A nanobody against the peptide chaperone PqqD

The starting design was a 122-residue nanobody (VHH) that sat with all three CDRs against PqqD, the pyrroloquinoline quinone biosynthesis peptide chaperone from Alphaproteobacteria. All structures and outcomes here were obtained by computation, and none by experiment.

Target sequence: MTAQAPIGSDSKPRLPRGVRLKYDETRGEWLLLAPERVIKLDSIAVEILKRCDGNAGFDAIVDDLVAQFSAERGRVETDVRALLGELAAKRMVDL

Starting nanobody: QVQLVESGGGSVQPGESLRLSCQASGREFKIYDMAWYRQAPGKQRELVARIDISGYTGYGDSAWGRFTISRDNTRNTVYLQMTSLNVEDTAVYYCNGLESKLFSPGGGGDYWGRGTQVTVSS

Computed backbone of the complex, before any changes:
């Protein structure tokens, strides 16, 4: 069980080896694929994970999403933190 | 909130083509996954086509190879180009918009237009 410390501003989230995004053309939906599980993603979750390349810091990811989607920063930060925390607990994101 | 208004429906003969449009208002269209559904009398509503915020598409079995969904984010419009129409395509066609719960102050939503009638008959 990963105890979830707050994601630091210098954290650089990334998808671990063997975890990837895939568009399922048959169902018209996005999937997050890992060796032992598959998760369906909504389109905004995909946009979050596209930015988790191991190079961008947490605050930079949030700032970019705020700019692109014209969304309220506090809400974007909360949602990104929750998604990445959930996926990190499932070992589908490295923080 | 978003309002969705369909247009372009009408009566056509088998083999003809028709283009449906769905105009979105009230919000930034580019953050919605969009779809067309249809419902014929006595049948369940079924997916015709979908297009996500990045432009990725999916099609229902009845539309495969004959219909094309597209979007124009500068006009806040999604289109359904229908070709090789047959009588089984007669239905009310509905525009659907799905706003993610993520980044949405109101918690997201599933939005529907009133529909536009398409009738294919000799």
């Amino acid at each position: 069980m990963t105890a979830q410390a707050p994601i630091g501003s210098d954290s650089k989230p990334r998808l671990p080896r063997g975890v990837r995004l895939k568009y399922d053309e048959t169902r018209g939906e996005w999937l997050l694929l890992a060796p032992e599980r598959v998760i369906k993603l909504d389109s905004i979750a995909v946009e979050i994970l596209k930015r988790c390349d191991g190079n961008a810091g947490f605050d930079a990811i949030v700032d970019d999403l705020v700019a692109q989607f014209s969304a309220e920063r506090g809400r974007v930060e909360t949602d990104v933190r929750a998604l990445l925390g959930e996926l990190a607990a499932k070992r589908m994101v490295d923080l | 909130q978003v309002q969705l208004v369909e247009s372009g429906g009408g009566s056509v003969q088998p083999g003809e083509s028709l283009r449906l449009s769905c105009q979105a208002s009230g919000r930034e269209f580019k953050i919605y996954d969009m779809a067309w559904y249809r419902q014929a009398p006595g049948k369940q509503r079924e997916l015709v086509a979908r297009i996500d915020i990045s432009g990725y598409t999916g099609y229902g079995d009845s539309a495969w190879g004959r219909f094309t969904i597209s979007r124009d984010n500068t006009r806040n419009t999604v289109y359904l180009q229908m070709t090789s129409l047959n009588v089984e395509d007669t239905a009310v066609y509905y525009c659907n918009g799905l706003e993610s719960k993520l980044f949405s102050p109101g918690g997201g939503g599933d939005y529907w237009g009133r529909g536009t009638q398409v009738t294919v008959s000799s």

Residues are numbered sequentially along each chain, not by an antibody scheme. CDR3 lay on a helical surface of the target, with its Phe103 among target Ile44, Ile48, Leu65, Phe69, Ala71, Val76, Asp79 and Val80. Binder Leu102 lay alongside, and the loop's backbone hydrogen-bonded to target Arg75 and Asp79. In CDR1, Ile31 rested on target Phe69 and Asp33 bonded to target Ser43. CDR2 stretched from the helices to the target's strands, where binder Tyr56 covered target Tyr23 and Trp30. Each variant was made from the working design, meaning the best so far, and compared with it.

1. The I53Q variant scored below the starting design. In CDR2, Ile53 had lain against target Ser43, Glu47 and Phe69. Glutamine kept the Phe69 contact and hydrogen-bonded to Glu47, while binder Asp52 picked up Ser43. However, binder Ile31 left Phe69, and binder Ser54 lost its bond to target Lys50. The new polar contact apparently did not repay the loss of nonpolar packing around the aromatic ring.

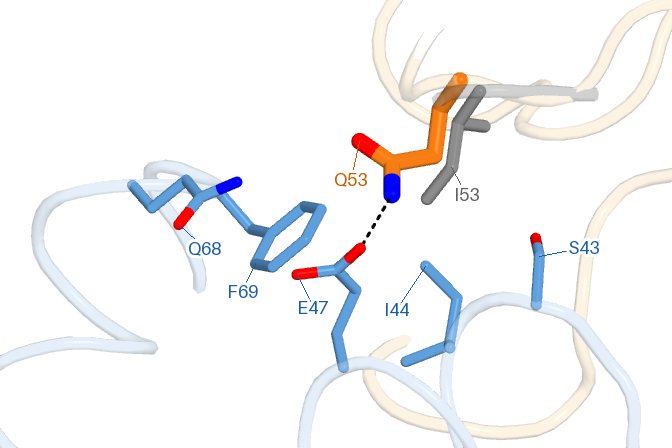
I53Q near target Ser43, Glu47 and Phe69, with the old side chain in gray, the new one in orange and target residues in blue. Only one of the repeated predictions is pictured each time, with dashes for its possible hydrogen bonds; the text counts only contacts that most of the models share.

2. S104D, in CDR3, gave a far poorer predicted binder. Ser104 had bonded through its backbone to target Arg75, and with aspartate the nanobody could not be placed reliably. An acid near an arginine might look attractive, but this was a main-chain contact, and the carboxylate may have disturbed the loop conformation that presented it.

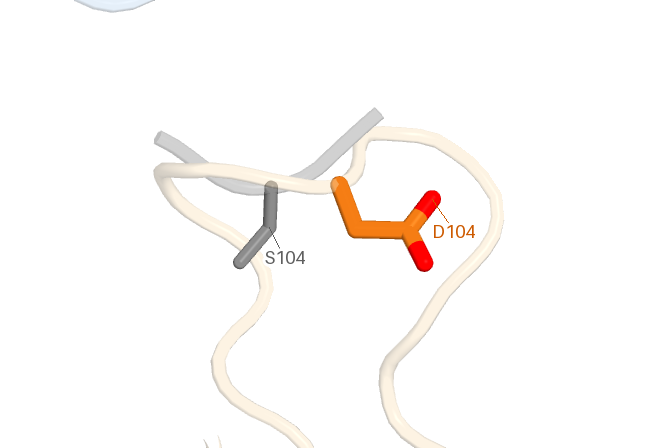
S104D, with no target residue close enough to be drawn.

3. With F103L, the variant scored far below the working design. Binder Phe103 had occupied the largely hydrophobic site among the target's helices, and leucine left no dependable model of the complex. Leucine is also nonpolar, so the site probably needed the greater size and flat face of the ring.

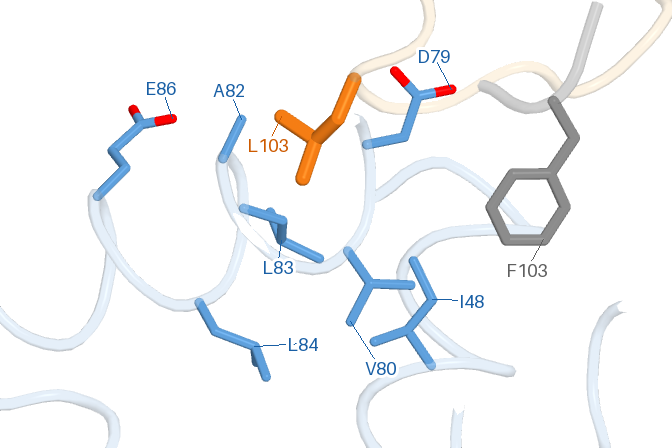
F103L laid onto the earlier design's pose, with target residues including Ile48, Asp79, Val80 and Leu83.

4. L102I made a much poorer predicted binder. In CDR3, Leu102 had touched target Ile44, Ala45 and Asp79; isoleucine kept all of these and added Asp42. The contacts did not explain so large a drop, although branching at the beta carbon could have strained the loop.

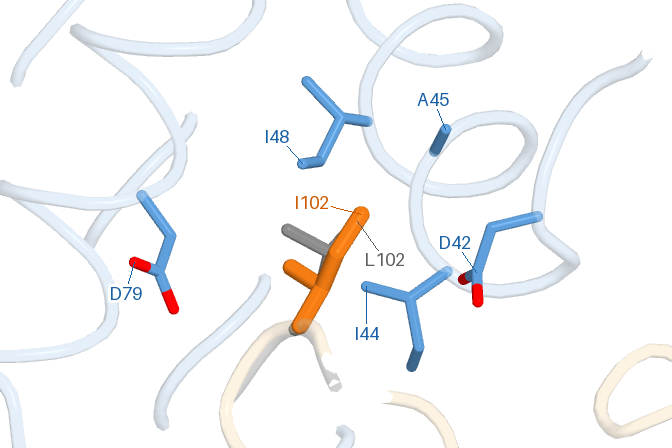
L102I beside target Asp42, Ile44, Ala45 and Asp79.

5. I53Y scored below the working design. Tyrosine stayed against target Glu47 and Phe69 and hydrogen-bonded to Gln68, but gave up Ser43. Binder Ser54 lost its bond to target Lys50, and binder Phe103 no longer reached target Ala71. As with glutamine, a longer side chain gained a hydrogen bond at the cost of other contacts, suggesting that compact isoleucine fitted better.

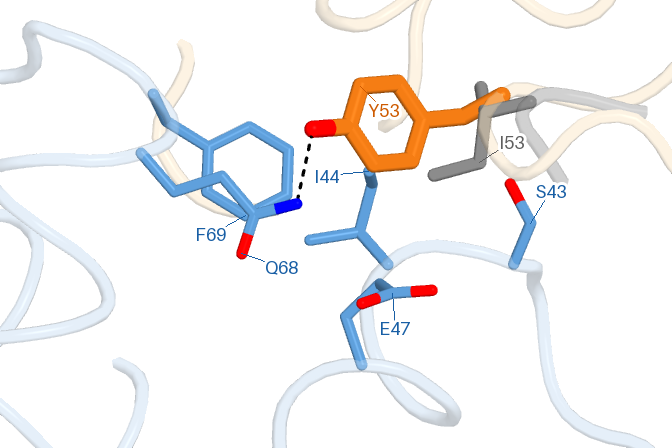
I53Y with target Ser43, Glu47, Gln68 and Phe69.

6. G58A produced a better predicted binder and was carried forward. Like the glycine, this CDR2 alanine only grazed target Tyr23, Glu25 and Gly28. Elsewhere, binder Ile31 gained contact with target Ile44, while the bond from binder Ser54 to target Lys50 disappeared and so seemed dispensable. Alanine restricts the backbone more than glycine does, and it may have helped by steadying CDR2.

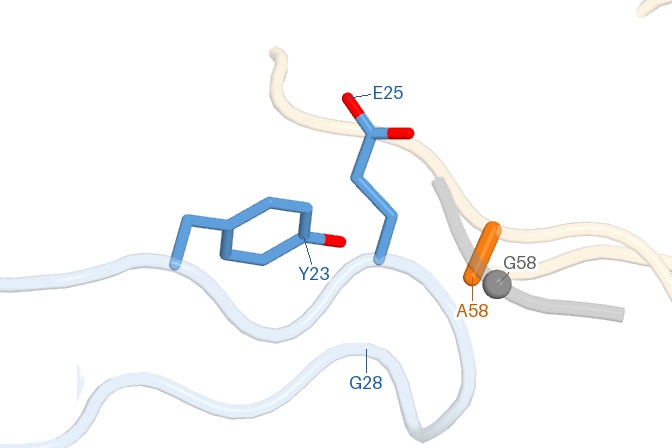
G58A near target Tyr23, Glu25 and Gly28.

7. The E28N variant scored above the working design and replaced it. In CDR1, Glu28 had made no lasting contact with the target, whereas asparagine hydrogen-bonded to the backbone of target Phe69. An amide can donate a hydrogen bond as well as accept one, which plausibly suited the exposed main chain at the end of that helix.

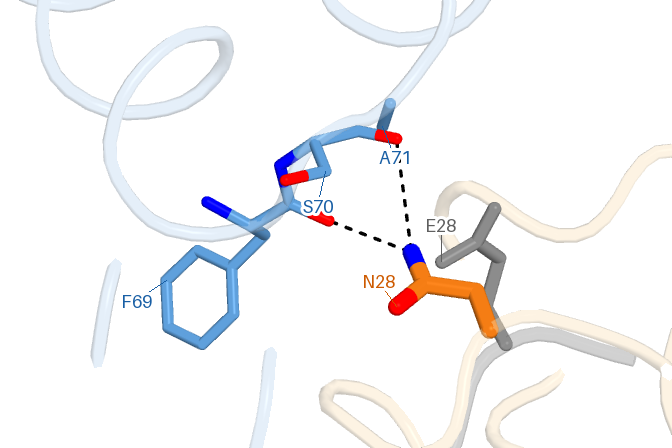
E28N beside target Phe69, Ser70 and Ala71.

8. Together, D52N, I53L, A58G and K101M scored far below the working design. No trustworthy complex emerged. Beforehand, binder Asp52 had bonded to target Trp30, binder Ile53 had by this stage settled against target Ser43, Ile44 and Phe69, and the backbone of binder Lys101 had bonded to target Arg75. A58G undid an earlier gain, but the damage could not be assigned to any one substitution.

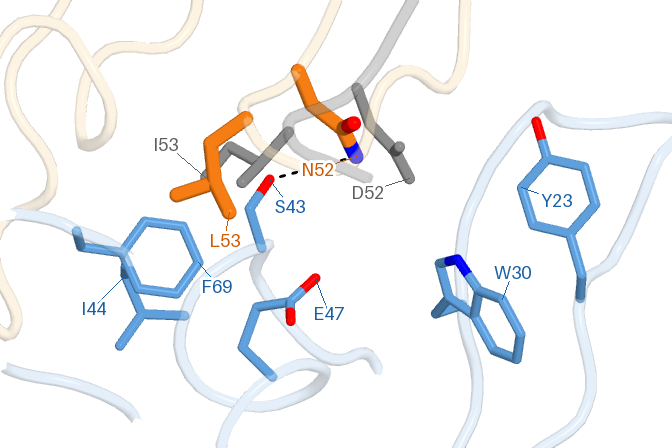
I53L and D52N with target Trp30, Ser43, Ile44 and Phe69.

9. L98I scored about level with the working design and was not kept. Neither leucine nor isoleucine at this CDR3 position held a contact with the target. That probably explained why an exchange so costly at binder position 102 was tolerated here.

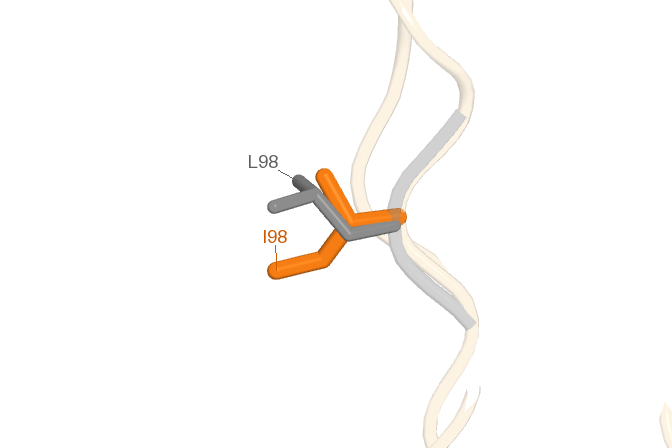
L98I, with no target residue near enough to appear.

10. The combination of Y56G, T57R, K101R and F103S was a far poorer predicted binder. The nanobody shifted on the target. Its Ser103 merely brushed target Phe69 and Ala71, its Gly56 scarcely reached target Tyr23 and Trp30, and its Arg57 kept the backbone bond to Tyr23. Binder Lys30 lost the contacts it had by then made with target Phe69 and Ser70, and binder Ile31 left target Ile44. Binder Arg101 formed salt bridges with target Asp42 and Asp79 and touched Ile44, and binder Asp52 and Ser54 found new contacts, but these evidently could not make up for the losses, which included two aromatic rings.

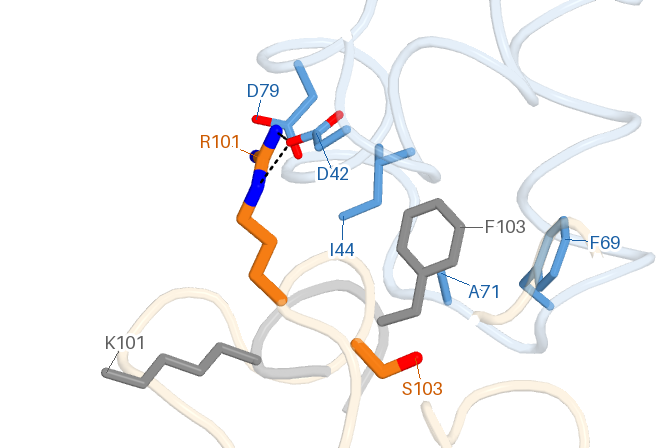
F103S and K101R, with the old binder laid onto the new pose, among target Asp42, Ile44, Phe69, Ala71 and Asp79.

11. A variant carrying N28E, I31Y, A58G and L98E scored far below the working design. Binder Glu28 lost the bond to the backbone of target Phe69, although binder Tyr31 and Lys30 each gained one, and Tyr31 still lay on target Ile44 and Phe69. Binder Glu98 had no stable partner on the target, and binder Phe103 lost target Ala71. These modest changes hardly accounted for the drop; reversing both earlier gains probably contributed.

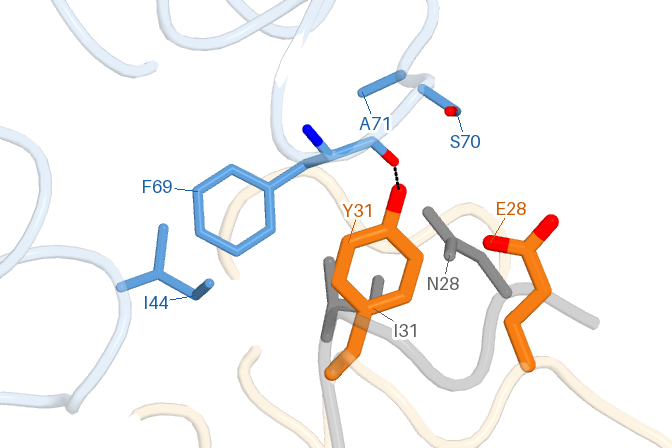
I31Y and N28E near target Ile44, Phe69, Ser70 and Ala71.

12. N28Y, K30N, F103S and S104E together made a much poorer predicted binder. The nanobody had no well-defined position on the target. Its Asn28 and Lys30 had held target Phe69 and Ser70, while its Phe103 and Ser104 had engaged the helical site and target Arg75. Given F103L and S104D, the CDR3 substitutions were the likeliest causes, though neither was isolated.

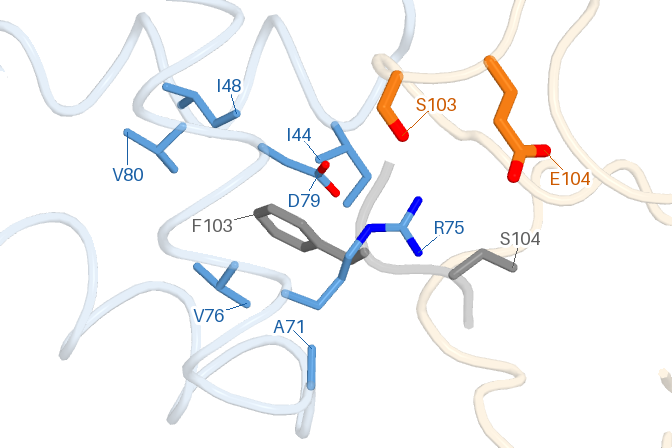
F103S and S104E laid onto the earlier design's pose, with target Ile44, Ile48, Arg75, Val76 and Asp79.

13. S100D scored below the working design. In CDR3, Ser100 had hydrogen-bonded to target Asp42 and touched Ile44. Aspartate stayed against Ile44 and bonded to the backbone of target Ser43 and Ile44, but brought its negative charge close to Asp42, with which binder Leu102 also lost a contact it had acquired. Repulsion between the carboxylates probably outweighed the new bonds.

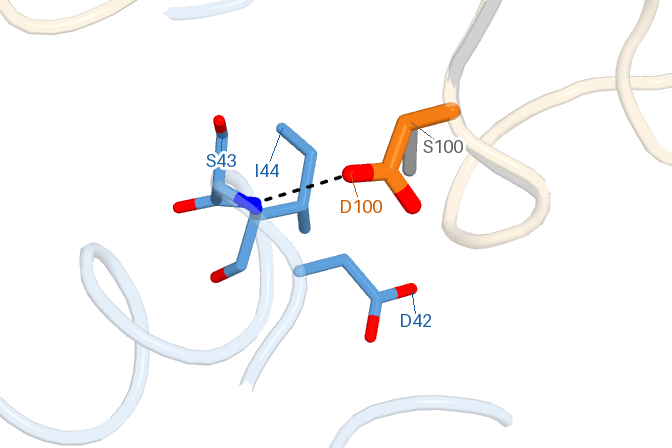
S100D beside target Asp42, Ser43 and Ile44.

14. T57L left predicted binding essentially unchanged, and threonine was retained. This CDR2 position bonded to target Tyr23 through its backbone, which leucine did equally, so the side chain seemed to matter little. Binder Leu102 lost its contact with target Asp42 at no evident cost.

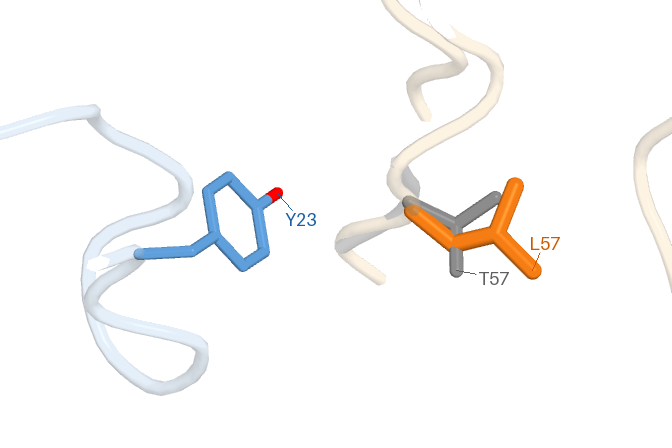
T57L next to target Tyr23.

15. With Y32F, D52G, Y56N and L98I, the variant scored above the working design, and all four were carried forward. Binder Gly52 gave up the hydrogen bond to target Trp30, while the smaller Asn56 still lay against target Tyr23 and Trp30. Binder positions 32 and 98 remained without lasting contacts. Binder Arg50 gained a bond to the backbone of target Arg27, so a less bulky CDR2 may have settled better against the strands, but no single substitution could be credited.

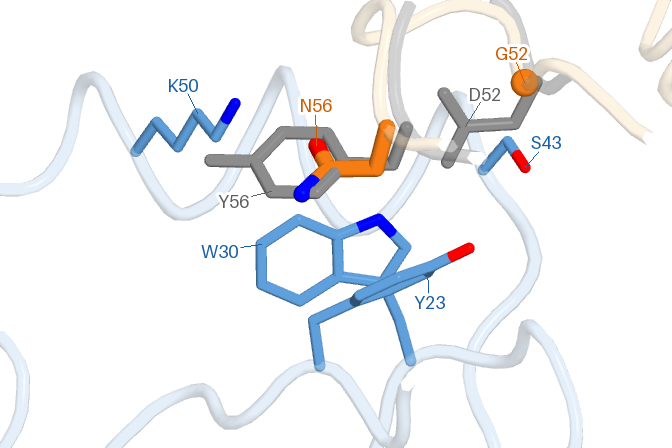
Y56N and D52G with target Tyr23, Trp30, Ser43 and Lys50.

16. Combining R50H, T57W, S100H and S104Y gave a far poorer predicted binder. No credible placement was found. Binder Arg50 had reached target Arg27 and Gly28, and binder Thr57, Ser100 and Ser104 had bonded to target Tyr23, Asp42 and Arg75, respectively. Histidine lacks arginine's reach, and rings in place of three small residues may have crowded the interface, though these effects could not be separated.

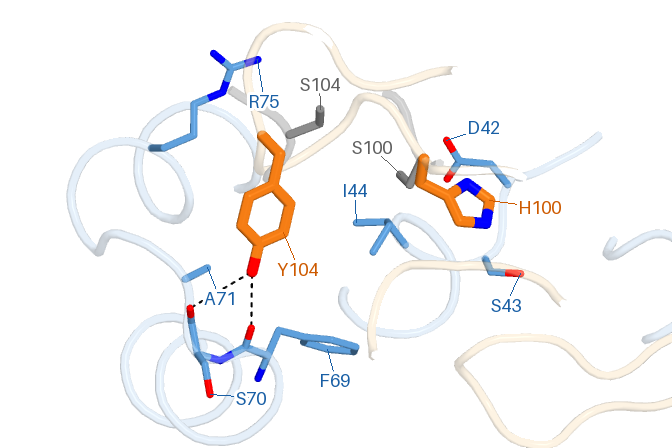
S100H and S104Y near target Asp42, Ile44, Phe69 and Arg75.

17. The set I31G, I53R, T57S and P105R scored far below the working design. The modelled complex was too uncertain to read. Binder Ile31 and Ile53 had both covered target Ile44 and Phe69, and binder Pro105 had lightly touched target Arg75. Stripping that nonpolar cover was a plausible cause, as was replacing a rigid proline with a positive charge near an arginine.

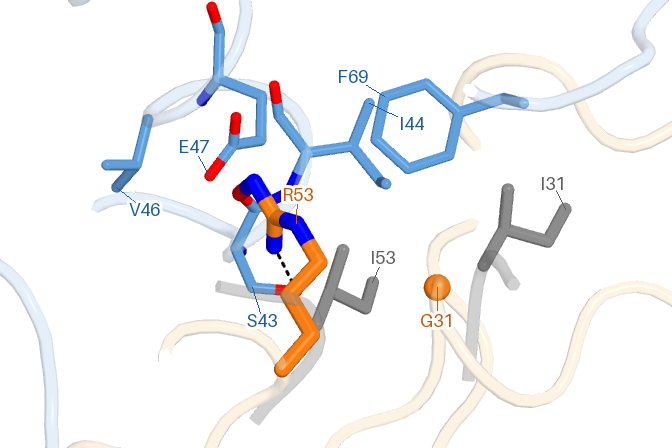
I53R and I31G with target Ser43, Ile44, Glu47 and Phe69.

18. D33N scored about the same as the working design and was not adopted. In CDR1, asparagine preserved the aspartate's hydrogen bond to target Ser43, suggesting that this hydroxyl needed a polar partner but not a charged one. Binder Arg50 lost its contact with target Gly28, with no apparent penalty.

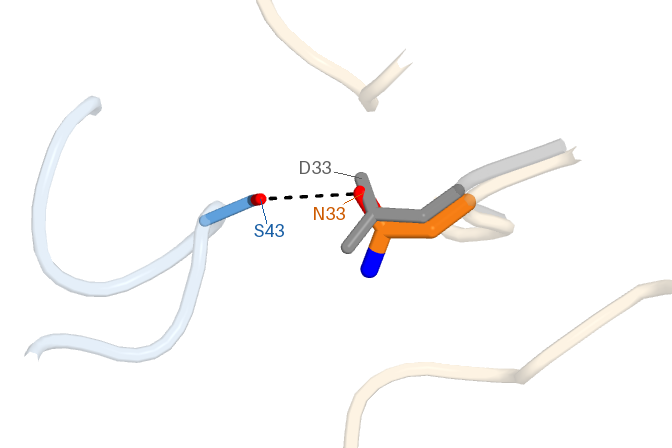
D33N beside target Ser43.

The best design overall was variant 15, which differed from the start by E28N, Y32F, D52G, Y56N, G58A and L98I. It was a far better predicted binder than the starting nanobody, and its interface was modelled with confidence.

Final nanobody: QVQLVESGGGSVQPGESLRLSCQASGRNFKIFDMAWYRQAPGKQRELVARIGISGNTAYGDSAWGRFTISRDNTRNTVYLQMTSLNVEDTAVYYCNGIESKLFSPGGGGDYWGRGTQVTVSS

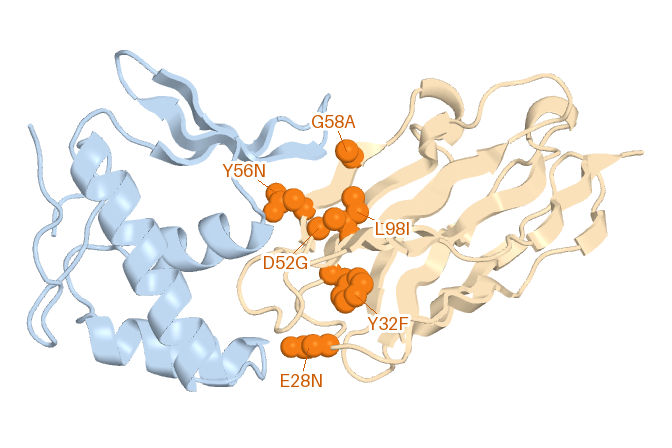
The whole final complex, with the target in pale blue, the binder in pale orange and the side chains that differ from the start as orange spheres.

Against this target, the predictions favored above all an intact CDR3 contact segment. That meant an aromatic Phe103 in the hydrophobic site among the target's helices, Leu102 on target Ile44 and Ala45, a neutral Ser100 next to target Asp42, and Ser104 presenting its backbone to target Arg75. Around this core, they favored aliphatic binder residues at 31 and 53 over target Ile44 and Phe69, with binder Asn28 and Lys30 holding target Phe69 and Ser70.

Toward the target's strands, the preferred CDR2 had alanine rather than glycine at 58, Arg50 reaching the target backbone, and the small Gly52 and Asn56, although that pair was supported only as part of a group. The binder tolerated asparagine at 33, leucine at 57 and either leucine or isoleucine at 98. The predictions argued against shrinking binder Phe103, isoleucine at 102, aspartate at 100 or 104, and longer polar side chains at 53, even where a substitution brought a new hydrogen bond.